Designing a nanobody against a Pseudoalteromonas DUF600 protein

A tyrosine on a loop, offering both an aromatic ring and a hydroxyl group, marks our site on the target, a DUF600 domain-containing protein from Pseudoalteromonas. Beside it lie helices that mix hydrophobic and charged side chains.

Target sequence: MNMYTTIDAIPQQLGQYLYQYIDQAWFEAELILEQTETTYDCWAYYFPMEAPLEQIDISVSDDIAALFKLLYDHGINSQPEQWQRVIFNIKPSGQFSINFEKDNDDDVDA

Starting nanobody (VHH) sequence: QVQLQESGGGLVQAGGSLRLSCAASGSIISENVVGWYRQAPGKQREFVAISFLGLELYAGSVKGRFTISRDNAKNTVYLQMNSLEPEDTAVYYCNVFAGLTDYWGQGTQVTVSA

Predicted starting complex, target first:
């Protein structure tokens, strides 16, 4: 039970979840939450060292999706854009990034 | 379909207390993320408090003054708000995140006068 977890501790929990699921050498993992109105998709995968072009799916528990949703909501409070997804990227070193995206930022008309 | 109904808002003097309630139409409170958000005039909606699996998170501005709780038998979430300040004035929204879907109440107004 973690009664006093702050929003800042969530990235560590996401990373620990992904790491414990992976049982071979790897170089990158991602967790994605994507919003369509009030509905979300959440999925994860990693790239194994021995097959770096292959994605191996990681099952995302409801608890992890909920924690990531909290980060997503907190990020929206900090920036008034209408974001569509958030991407958590982590490497075996523990180095991670969190990036917010929306489709129109990529100039989809081109 | 889940429907959420907030109650308990109103006008209160600074330093006072209020308790907000959120009743859910489905049996959805006990197993899911429940929370309170608020939106002040001219501002973005902000996170206030959340409860999930023994985890309780609070916005820094309300920590120590507000307490989220739930009564699973009544399918209800509460927000106890103590030591209220004028900056707490906002519409307060109940939220449940379940099955990768956000459910929102219609909101209840809280106004804190100086």
């Amino acid at each position: 039970m973690n009664m006093y977890t702050t929003i800042d501790a969530i990235p560590q929990q996401l990373g620990q979840y992904l790491y414990q699921y992976i049982d071979q050498a790897w170089f990158e993992a991602e967790l994605i939450l994507e919003q369509t109105e009030t509905t979300y998709d959440c999925w994860a995968y990693y790239f194994p060292m021995e097959a770096p072009l292959e994605q191996i799916d990681i099952s995302v528990s409801d608890d992890i999706a909920a924690l990531f949703k909290l980060l997503y909501d907190h990020g929206i409070n900090s920036q008034p854009e209408q974001w569509q997804r958030v991407i958590f990227n982590i490497k075996p070193s523990g180095q991670f990034s969190i990036n917010f995206e929306k489709d129109n930022d990529d100039d989809v008309d081109a | 379909q889940v429907q959420l109904q907030e109650s308990g808002g109103g006008l209160v003097q600074a330093g006072g207390s209020l308790r907000l309630s959120c009743a859910a139409s489905g049996s959805i409170i006990s197993e899911n993320v429940v929370g309170w958000y608020r939106q002040a005039p001219g501002k973005q909606r902000e996170f206030v408090a959340i409860s999930f699996l023994g985890l309780e998170l609070y916005a820094g501005s309300v920590k120590g003054r507000f307490t989220i709780s739930r009564d699973n038998a009544k399918n209800t979430v509460y927000l106890q708000m103590n030591s209220l300040e004028p900056e707490d004035t906002a519409v307060y929204y109940c939220n449940v995140f379940a099955g990768l879907t956000d459910y929102w109440g219609q909101g209840t107004q809280v106004t804190v006068s100086a």

All structures and outcomes here are computed rather than measured, so real binding may differ. Numbering runs sequentially along each chain and follows no antibody scheme. Mutations are always in the nanobody, whose binding loops are CDR1, CDR2 and CDR3. Each mutant is made from and compared with the best design so far, called the reference, and its mutations carry forward only if it becomes the new reference.

1. Problem: Leu57 in CDR2 rests against target Thr6 and Leu70. What does L57K do? Solution: The modelled interface deteriorates, and the nanobody finds no reliable placement. A charged lysine probably suits the hydrophobic surface of target Leu70 poorly.

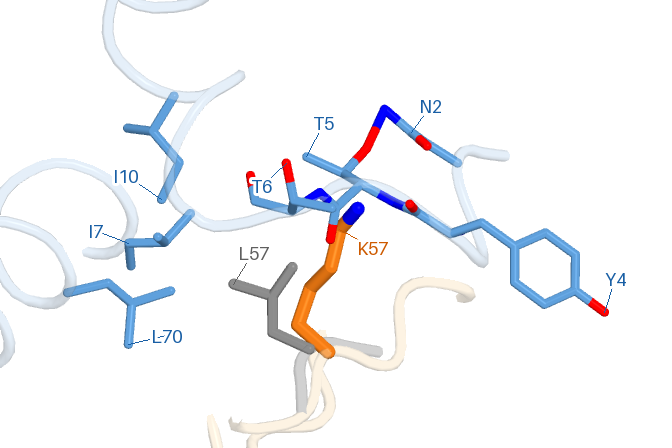
L57K laid onto the reference pose, with the old side chain gray, the new one orange, and target residues including Thr6 and Leu70 blue. Throughout, dashed lines are the polar contacts of just the one model drawn; a bond that most other predictions lack is treated as absent in the text.

2. Problem: In CDR2, Leu53 grazes target Asp63, and Glu56 grazes target Thr5. How do L53F and E56K fare together? Solution: The calculation disfavors the pair and yields no dependable pose. Such faint contacts do not explain the result, and neither mutation can be singled out.

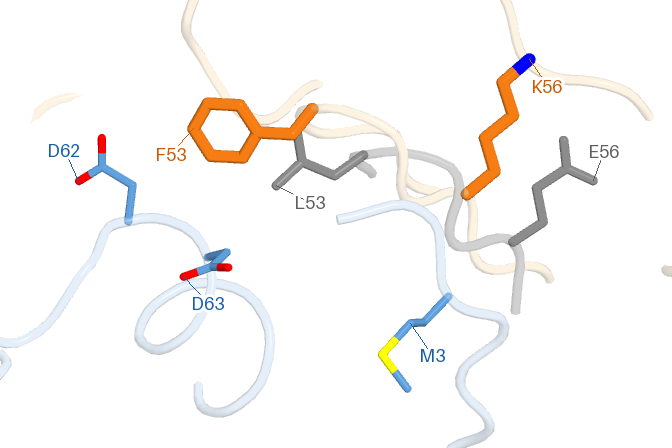
L53F and E56K with target Met3, Asp62 and Asp63.

3. Problem: Leu53 brushes target Asp63, while Leu100 in CDR3 lies against target Tyr40 and shares a backbone hydrogen bond with it. What follows from L53F with L100I? Solution: The predicted effect is strongly negative, leaving the binding geometry uncertain. Isoleucine branches closer to the backbone and may fit poorly against the tyrosine, although L53F could also contribute.

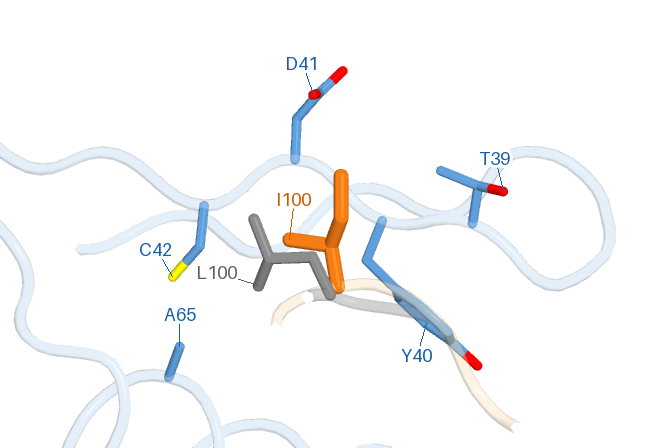
L100I laid onto the reference pose, with target Tyr40, Cys42 and Ala65.

4. Problem: Phe97 in CDR3 sits among target Tyr40, Ala66 and Lys69. What should we expect from F97P? Solution: By the model, this mutant is far less likely to bind, and no convincing complex emerges. Proline removes the aromatic ring and constrains the backbone, either of which could unsettle CDR3.

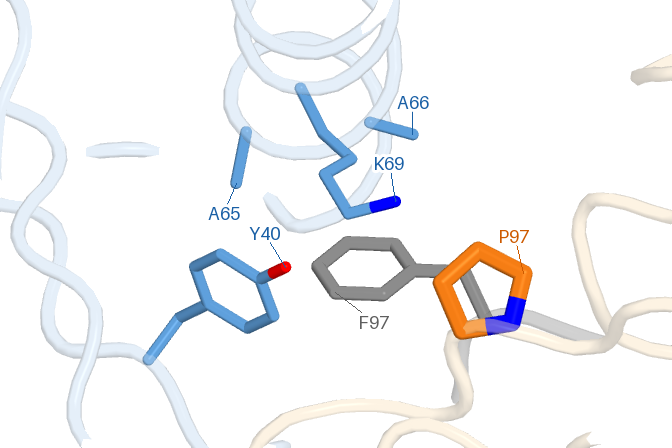
F97P laid onto the reference pose, with target Tyr40, Ala66 and Lys69.

5. Problem: Phe52 in CDR2 touches target Asp63 and Ala66. What happens when F52Y adds a hydroxyl? Solution: The modelled interface improves, and this mutant becomes the reference. Tyr52 hydrogen-bonds to target Asp63 and lies against Ala66 and Leu70, while framework Phe47 gains contact with target His74. Tyrosine probably suits this spot because it serves the carboxylate and its hydrophobic neighbors at once.

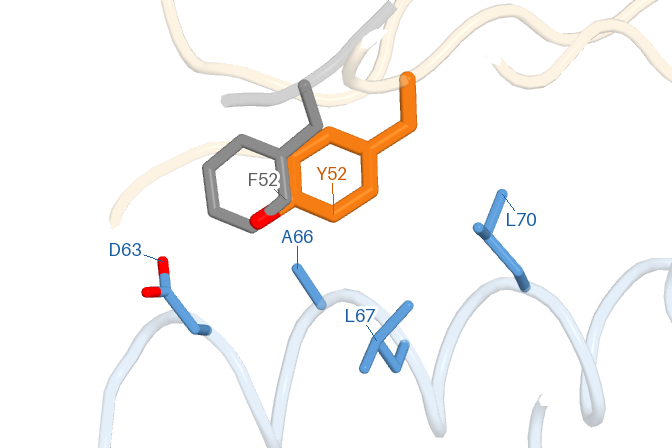
F52Y with target Asp63, Ala66, Leu67 and Leu70.

6. Problem: Tyr52 hydrogen-bonds to target Asp63, and Phe97 meets target Tyr40 and Lys69. What comes of Y52F with F97M? Solution: The pair is strongly disfavored by the calculation and has no settled pose. It differs from the starting design only at position 97, suggesting that, beyond the lost hydroxyl, flexible methionine is a poor substitute for a flat ring.

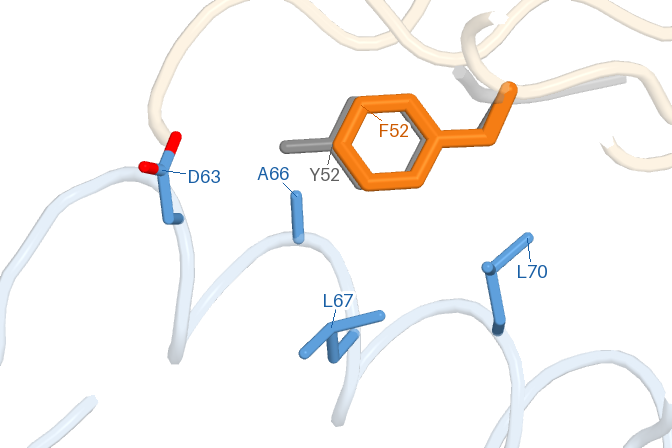
Y52F laid onto the reference pose, with target Asp63, Ala66 and Leu70.

7. Problem: With Tyr52 present, Leu57 leans on target Ile7. How does L57K behave in this setting? Solution: The modelled interface deteriorates sharply, and the nanobody cannot be placed with confidence. The likely cost is again a charge brought against a hydrophobic side chain.

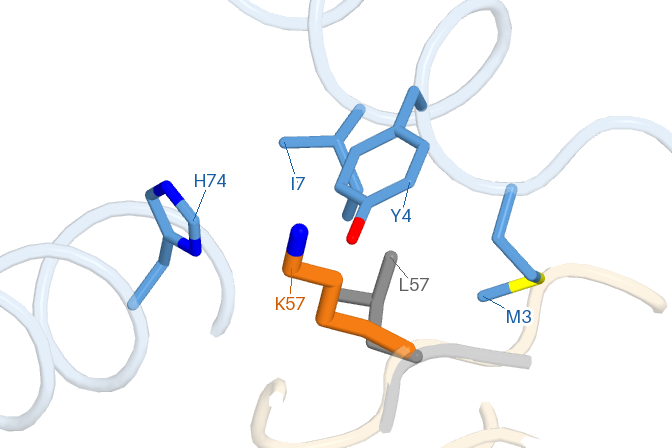
L57K with target Tyr4, Ile7 and His74.

8. Problem: Neither Ile28 in CDR1 nor Leu53 in CDR2 keeps a steady contact with the target. What do I28D and L53R do? Solution: The predicted effect is positive, and both mutations enter the reference. Arg53 forms a salt bridge with target Asp63, Asp28 makes no lasting contact, and Phe47 loses its contact with target His74. The charge pairing is a plausible cause, but neither mutation is tested alone.

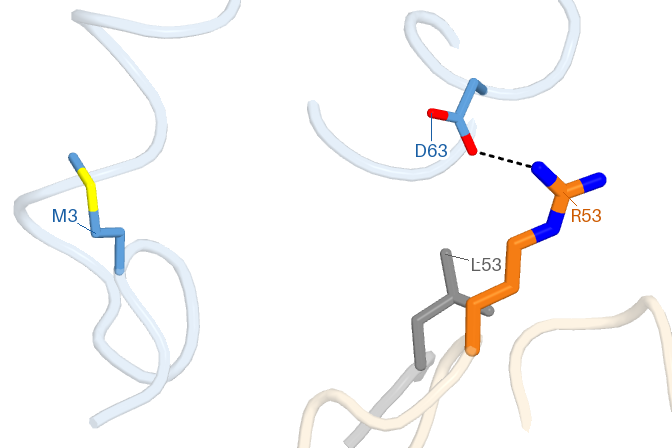
L53R with target Met3 and Asp63.

9. Problem: Leu55 in CDR2 contacts target Tyr4 and Thr5. How does L55F change things? Solution: The mutant is more likely to bind, by the model, and takes over as the reference. Phe55 reaches target Thr5, Thr6, Ile10, Leu67 and Leu70. Nanobody Phe47, Ile50 and Leu57 gain contacts with target His74, Asp73 and Leu70, respectively, though Phe47 loses a backbone hydrogen bond to target Asn77. The larger ring appears to fill a hydrophobic hollow between helices.

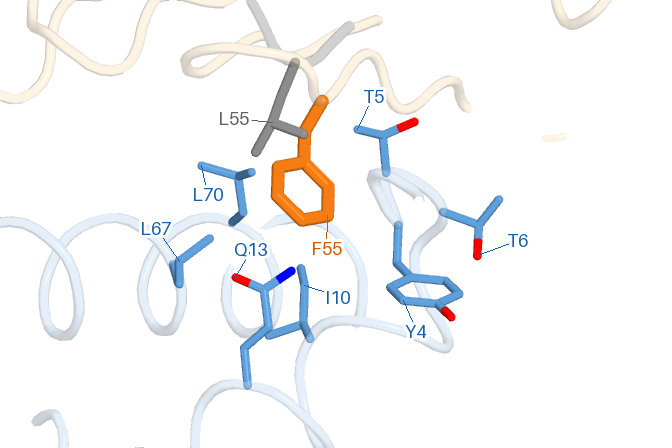
L55F with target Thr5, Thr6, Ile10, Leu67 and Leu70.

10. Problem: Leu57 now nestles against target Ile7, Leu70 and His74. What does L57K do here? Solution: The calculation strongly disfavors it. Lys57 only skims target His74. Framework Tyr37 loses its hydrogen bond to target Asp73, and Ile50 and Tyr52 lose their packing against target Asp73 and Asp63, respectively. Lysine fares worse in each background, which suggests that this position needs hydrophobic packing.

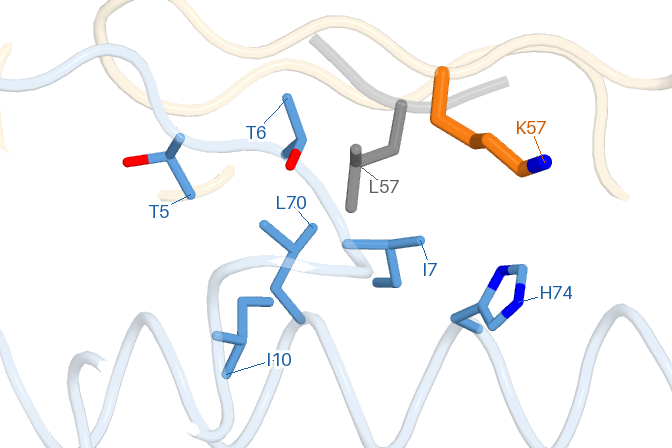
L57K with target Ile7, Leu70 and His74.

11. Problem: Phe55 lies among target Thr5, Thr6, Ile10, Leu67 and Leu70. What is the effect of F55W? Solution: The predicted effect is about neutral, so the reference keeps Phe55. Trp55 retains most of the packing, touches target Gln13 and hydrogen-bonds to the backbone of target Thr6. There seems to be room for a larger ring, with little to gain from it.

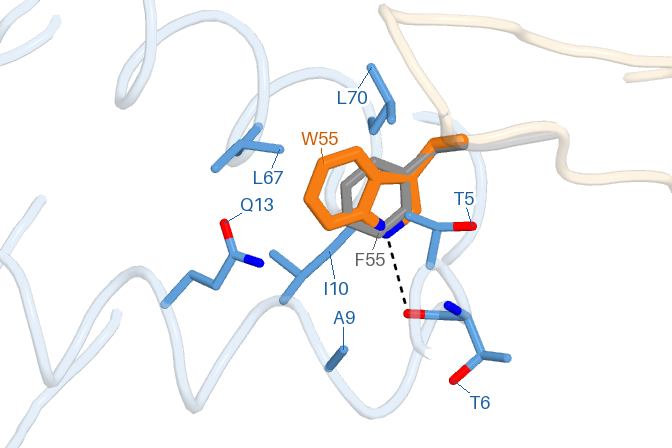
F55W with target Thr6, Ile10, Gln13, Leu67 and Leu70.

12. Problem: Tyr52 hydrogen-bonds to target Asp63 and covers Ala66, Leu67 and Leu70, while Phe97 touches target Tyr40 and Lys69. What about Y52H with F97D? Solution: The modelled interface deteriorates greatly, with no trustworthy pose. Histidine offers less packing surface and aspartate puts a charge in place of a ring, so either may be responsible.

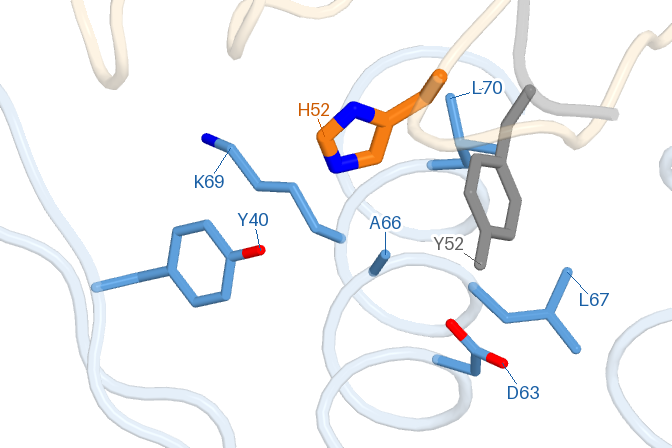
Y52H with target Asp63, Ala66, Leu67 and Leu70.

13. Problem: Take again Tyr52, bonded to target Asp63, and Phe97, against target Tyr40 and Lys69. How do Y52F and F97A fare? Solution: The model finds this mutant far less likely to bind and gives it no clear orientation. Phe52 cannot make the hydrogen bond, and the small Ala97 probably leaves a gap.

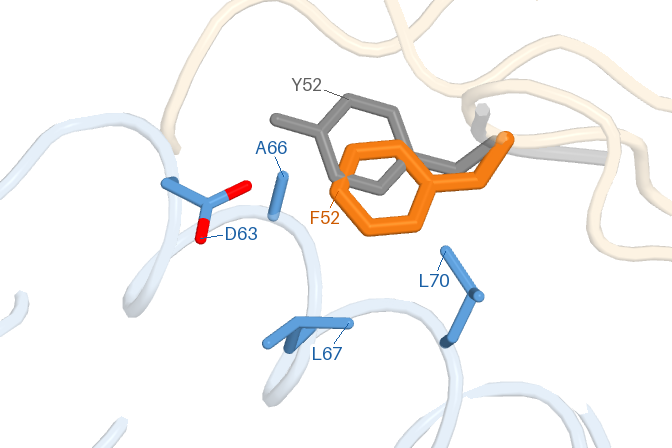
Y52F laid onto the reference pose, with target Asp63, Ala66, Leu67 and Leu70.

14. Problem: Phe97 contacts target Tyr40 and Lys69. Asp102, also in CDR3, hydrogen-bonds to that tyrosine, forms a salt bridge with that lysine and pairs its backbone with target Thr38. What results from F97E with D102N? Solution: The predicted effect is strongly negative, and the complex is poorly defined. Asparagine lacks the charge for the salt bridge and glutamate is unlikely to replace the ring's packing, but their effects cannot be separated.

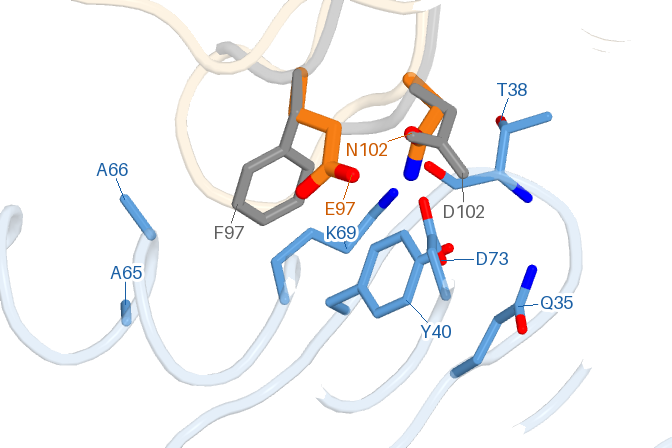
F97E and D102N laid onto the reference pose, with target Thr38, Tyr40 and Lys69.

15. Problem: Phe97 presses on target Tyr40 and Lys69, whereas Thr101 in CDR3 only brushes target Thr38, Thr39 and Tyr40. What do F97V and T101A bring? Solution: They are heavily disfavored by the calculation, which settles on no arrangement. T101A may contribute, but loss of the ring is the likelier cause, since every mutant replacing Phe97 fares badly.

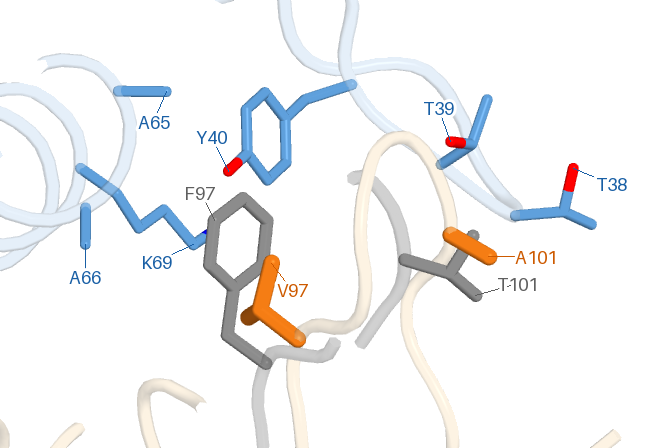
F97V and T101A with target Thr38, Thr39, Tyr40 and Lys69.

16. Problem: Tyr52 and Arg53 both engage target Asp63, and Tyr52 also covers target Ala66, Leu67 and Leu70. What happens with Y52S and R53G? Solution: The modelled interface deteriorates markedly. Ser52 still hydrogen-bonds to target Asp63, but the ring's packing and the salt bridge vanish. The pose shifts, giving framework Arg45 and Phe47 new contacts while breaking others, including the bond from Tyr37 to target Asp73. A hydroxyl alone seems insufficient to hold this loop in place.

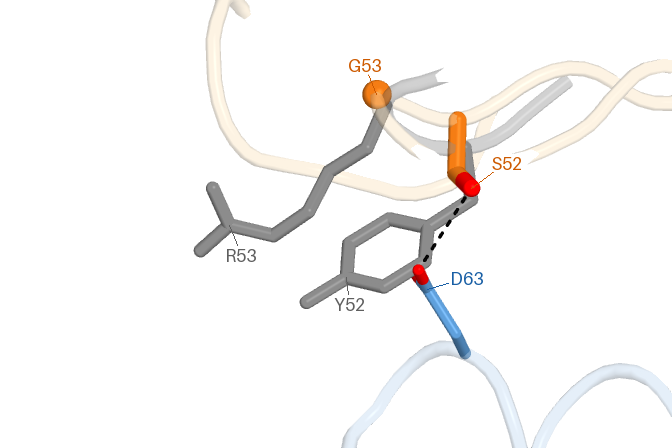
Y52S and R53G with target Asp63, the reference nanobody laid onto the mutant's pose.

17. Problem: Leu100 meets target Tyr40 through both side-chain packing and a backbone hydrogen bond. What does L100S do? Solution: Binding becomes far less likely, by the model, and no pose is convincing. Serine has the same backbone groups, so the loss probably reflects the missing hydrophobic side chain.

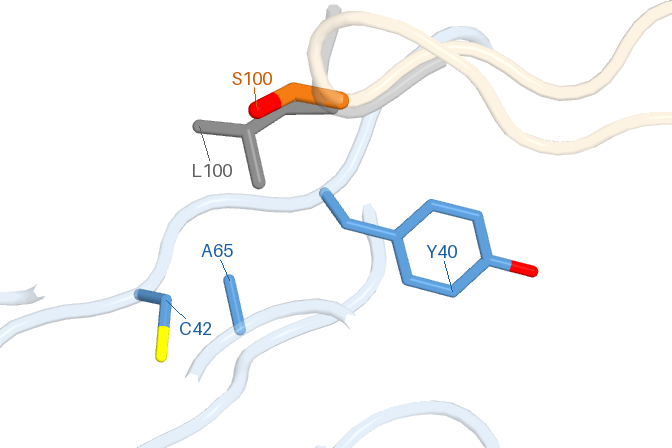
L100S with target Tyr40, Cys42 and Ala65.

18. Problem: Phe55 is surrounded by target Thr5, Thr6, Ile10, Leu67 and Leu70. How does F55Y compare? Solution: The calculation has no clear preference, and the reference stands. Tyr55 keeps those contacts and adds a hydrogen bond to target Gln13, which may only repay the cost of taking these polar groups away from water.

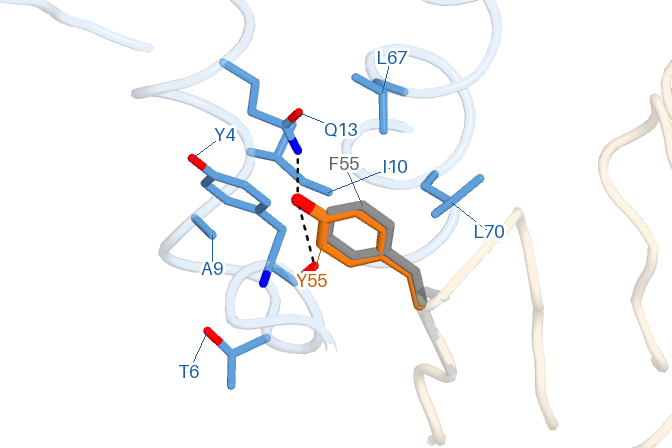
F55Y with target Ile10, Gln13, Leu67 and Leu70.

19. Problem: Thr101 makes glancing contact with target Thr38, Thr39 and Tyr40. What follows from T101Q? Solution: The modelled interface is essentially unchanged, and the reference keeps Thr101. Gln101 touches the same residues just as lightly, suggesting that this side chain contributes little.

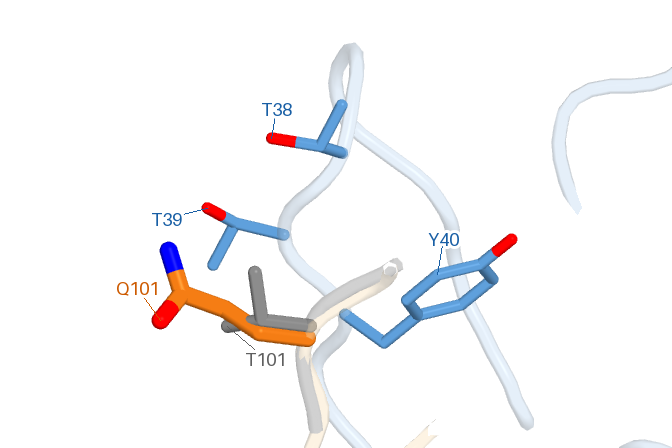
T101Q with target Thr38, Thr39 and Tyr40.

The best design overall is mutant 9, which carries I28D, F52Y, L53R and L55F. The calculation strongly favors it over the start and predicts its interface with confidence.

Final sequence: QVQLQESGGGLVQAGGSLRLSCAASGSDISENVVGWYRQAPGKQREFVAISYRGFELYAGSVKGRFTISRDNAKNTVYLQMNSLEPEDTAVYYCNVFAGLTDYWGQGTQVTVSA

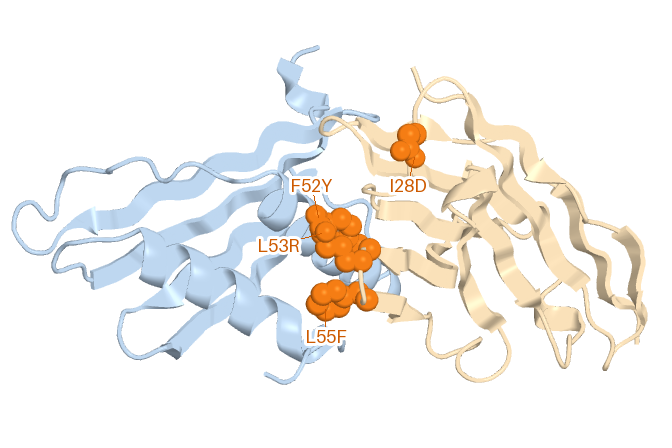
The final complex, with the target pale blue, the nanobody pale orange and the side chains that differ from the start as orange spheres.

What, then, does this target want? Along its helices, the predictions favor aromatic and hydrophobic side chains from CDR2. Position 55 does best with a ring against target Ile10, Leu67 and Leu70, and phenylalanine, tyrosine and tryptophan serve about equally. Position 57 favors leucine beside target Ile7 and Leu70. At 52, tyrosine combines packing with a hydrogen bond to target Asp63, and arginine at 53, favored together with I28D, adds a salt bridge to the same residue.

Around target Tyr40 and Lys69, the predictions favor keeping CDR3's aromatic Phe97 and hydrophobic Leu100, and probably its acidic Asp102, which is never mutated alone. They disfavor lysine at 57, loss of the ring at 97, serine at 100, and shrinking 52 and 53 together. Extra hydrogen bonds from position 55 bring no clear predicted gain, so the favored approach is to preserve the packing first and judge each polar contact in its own setting.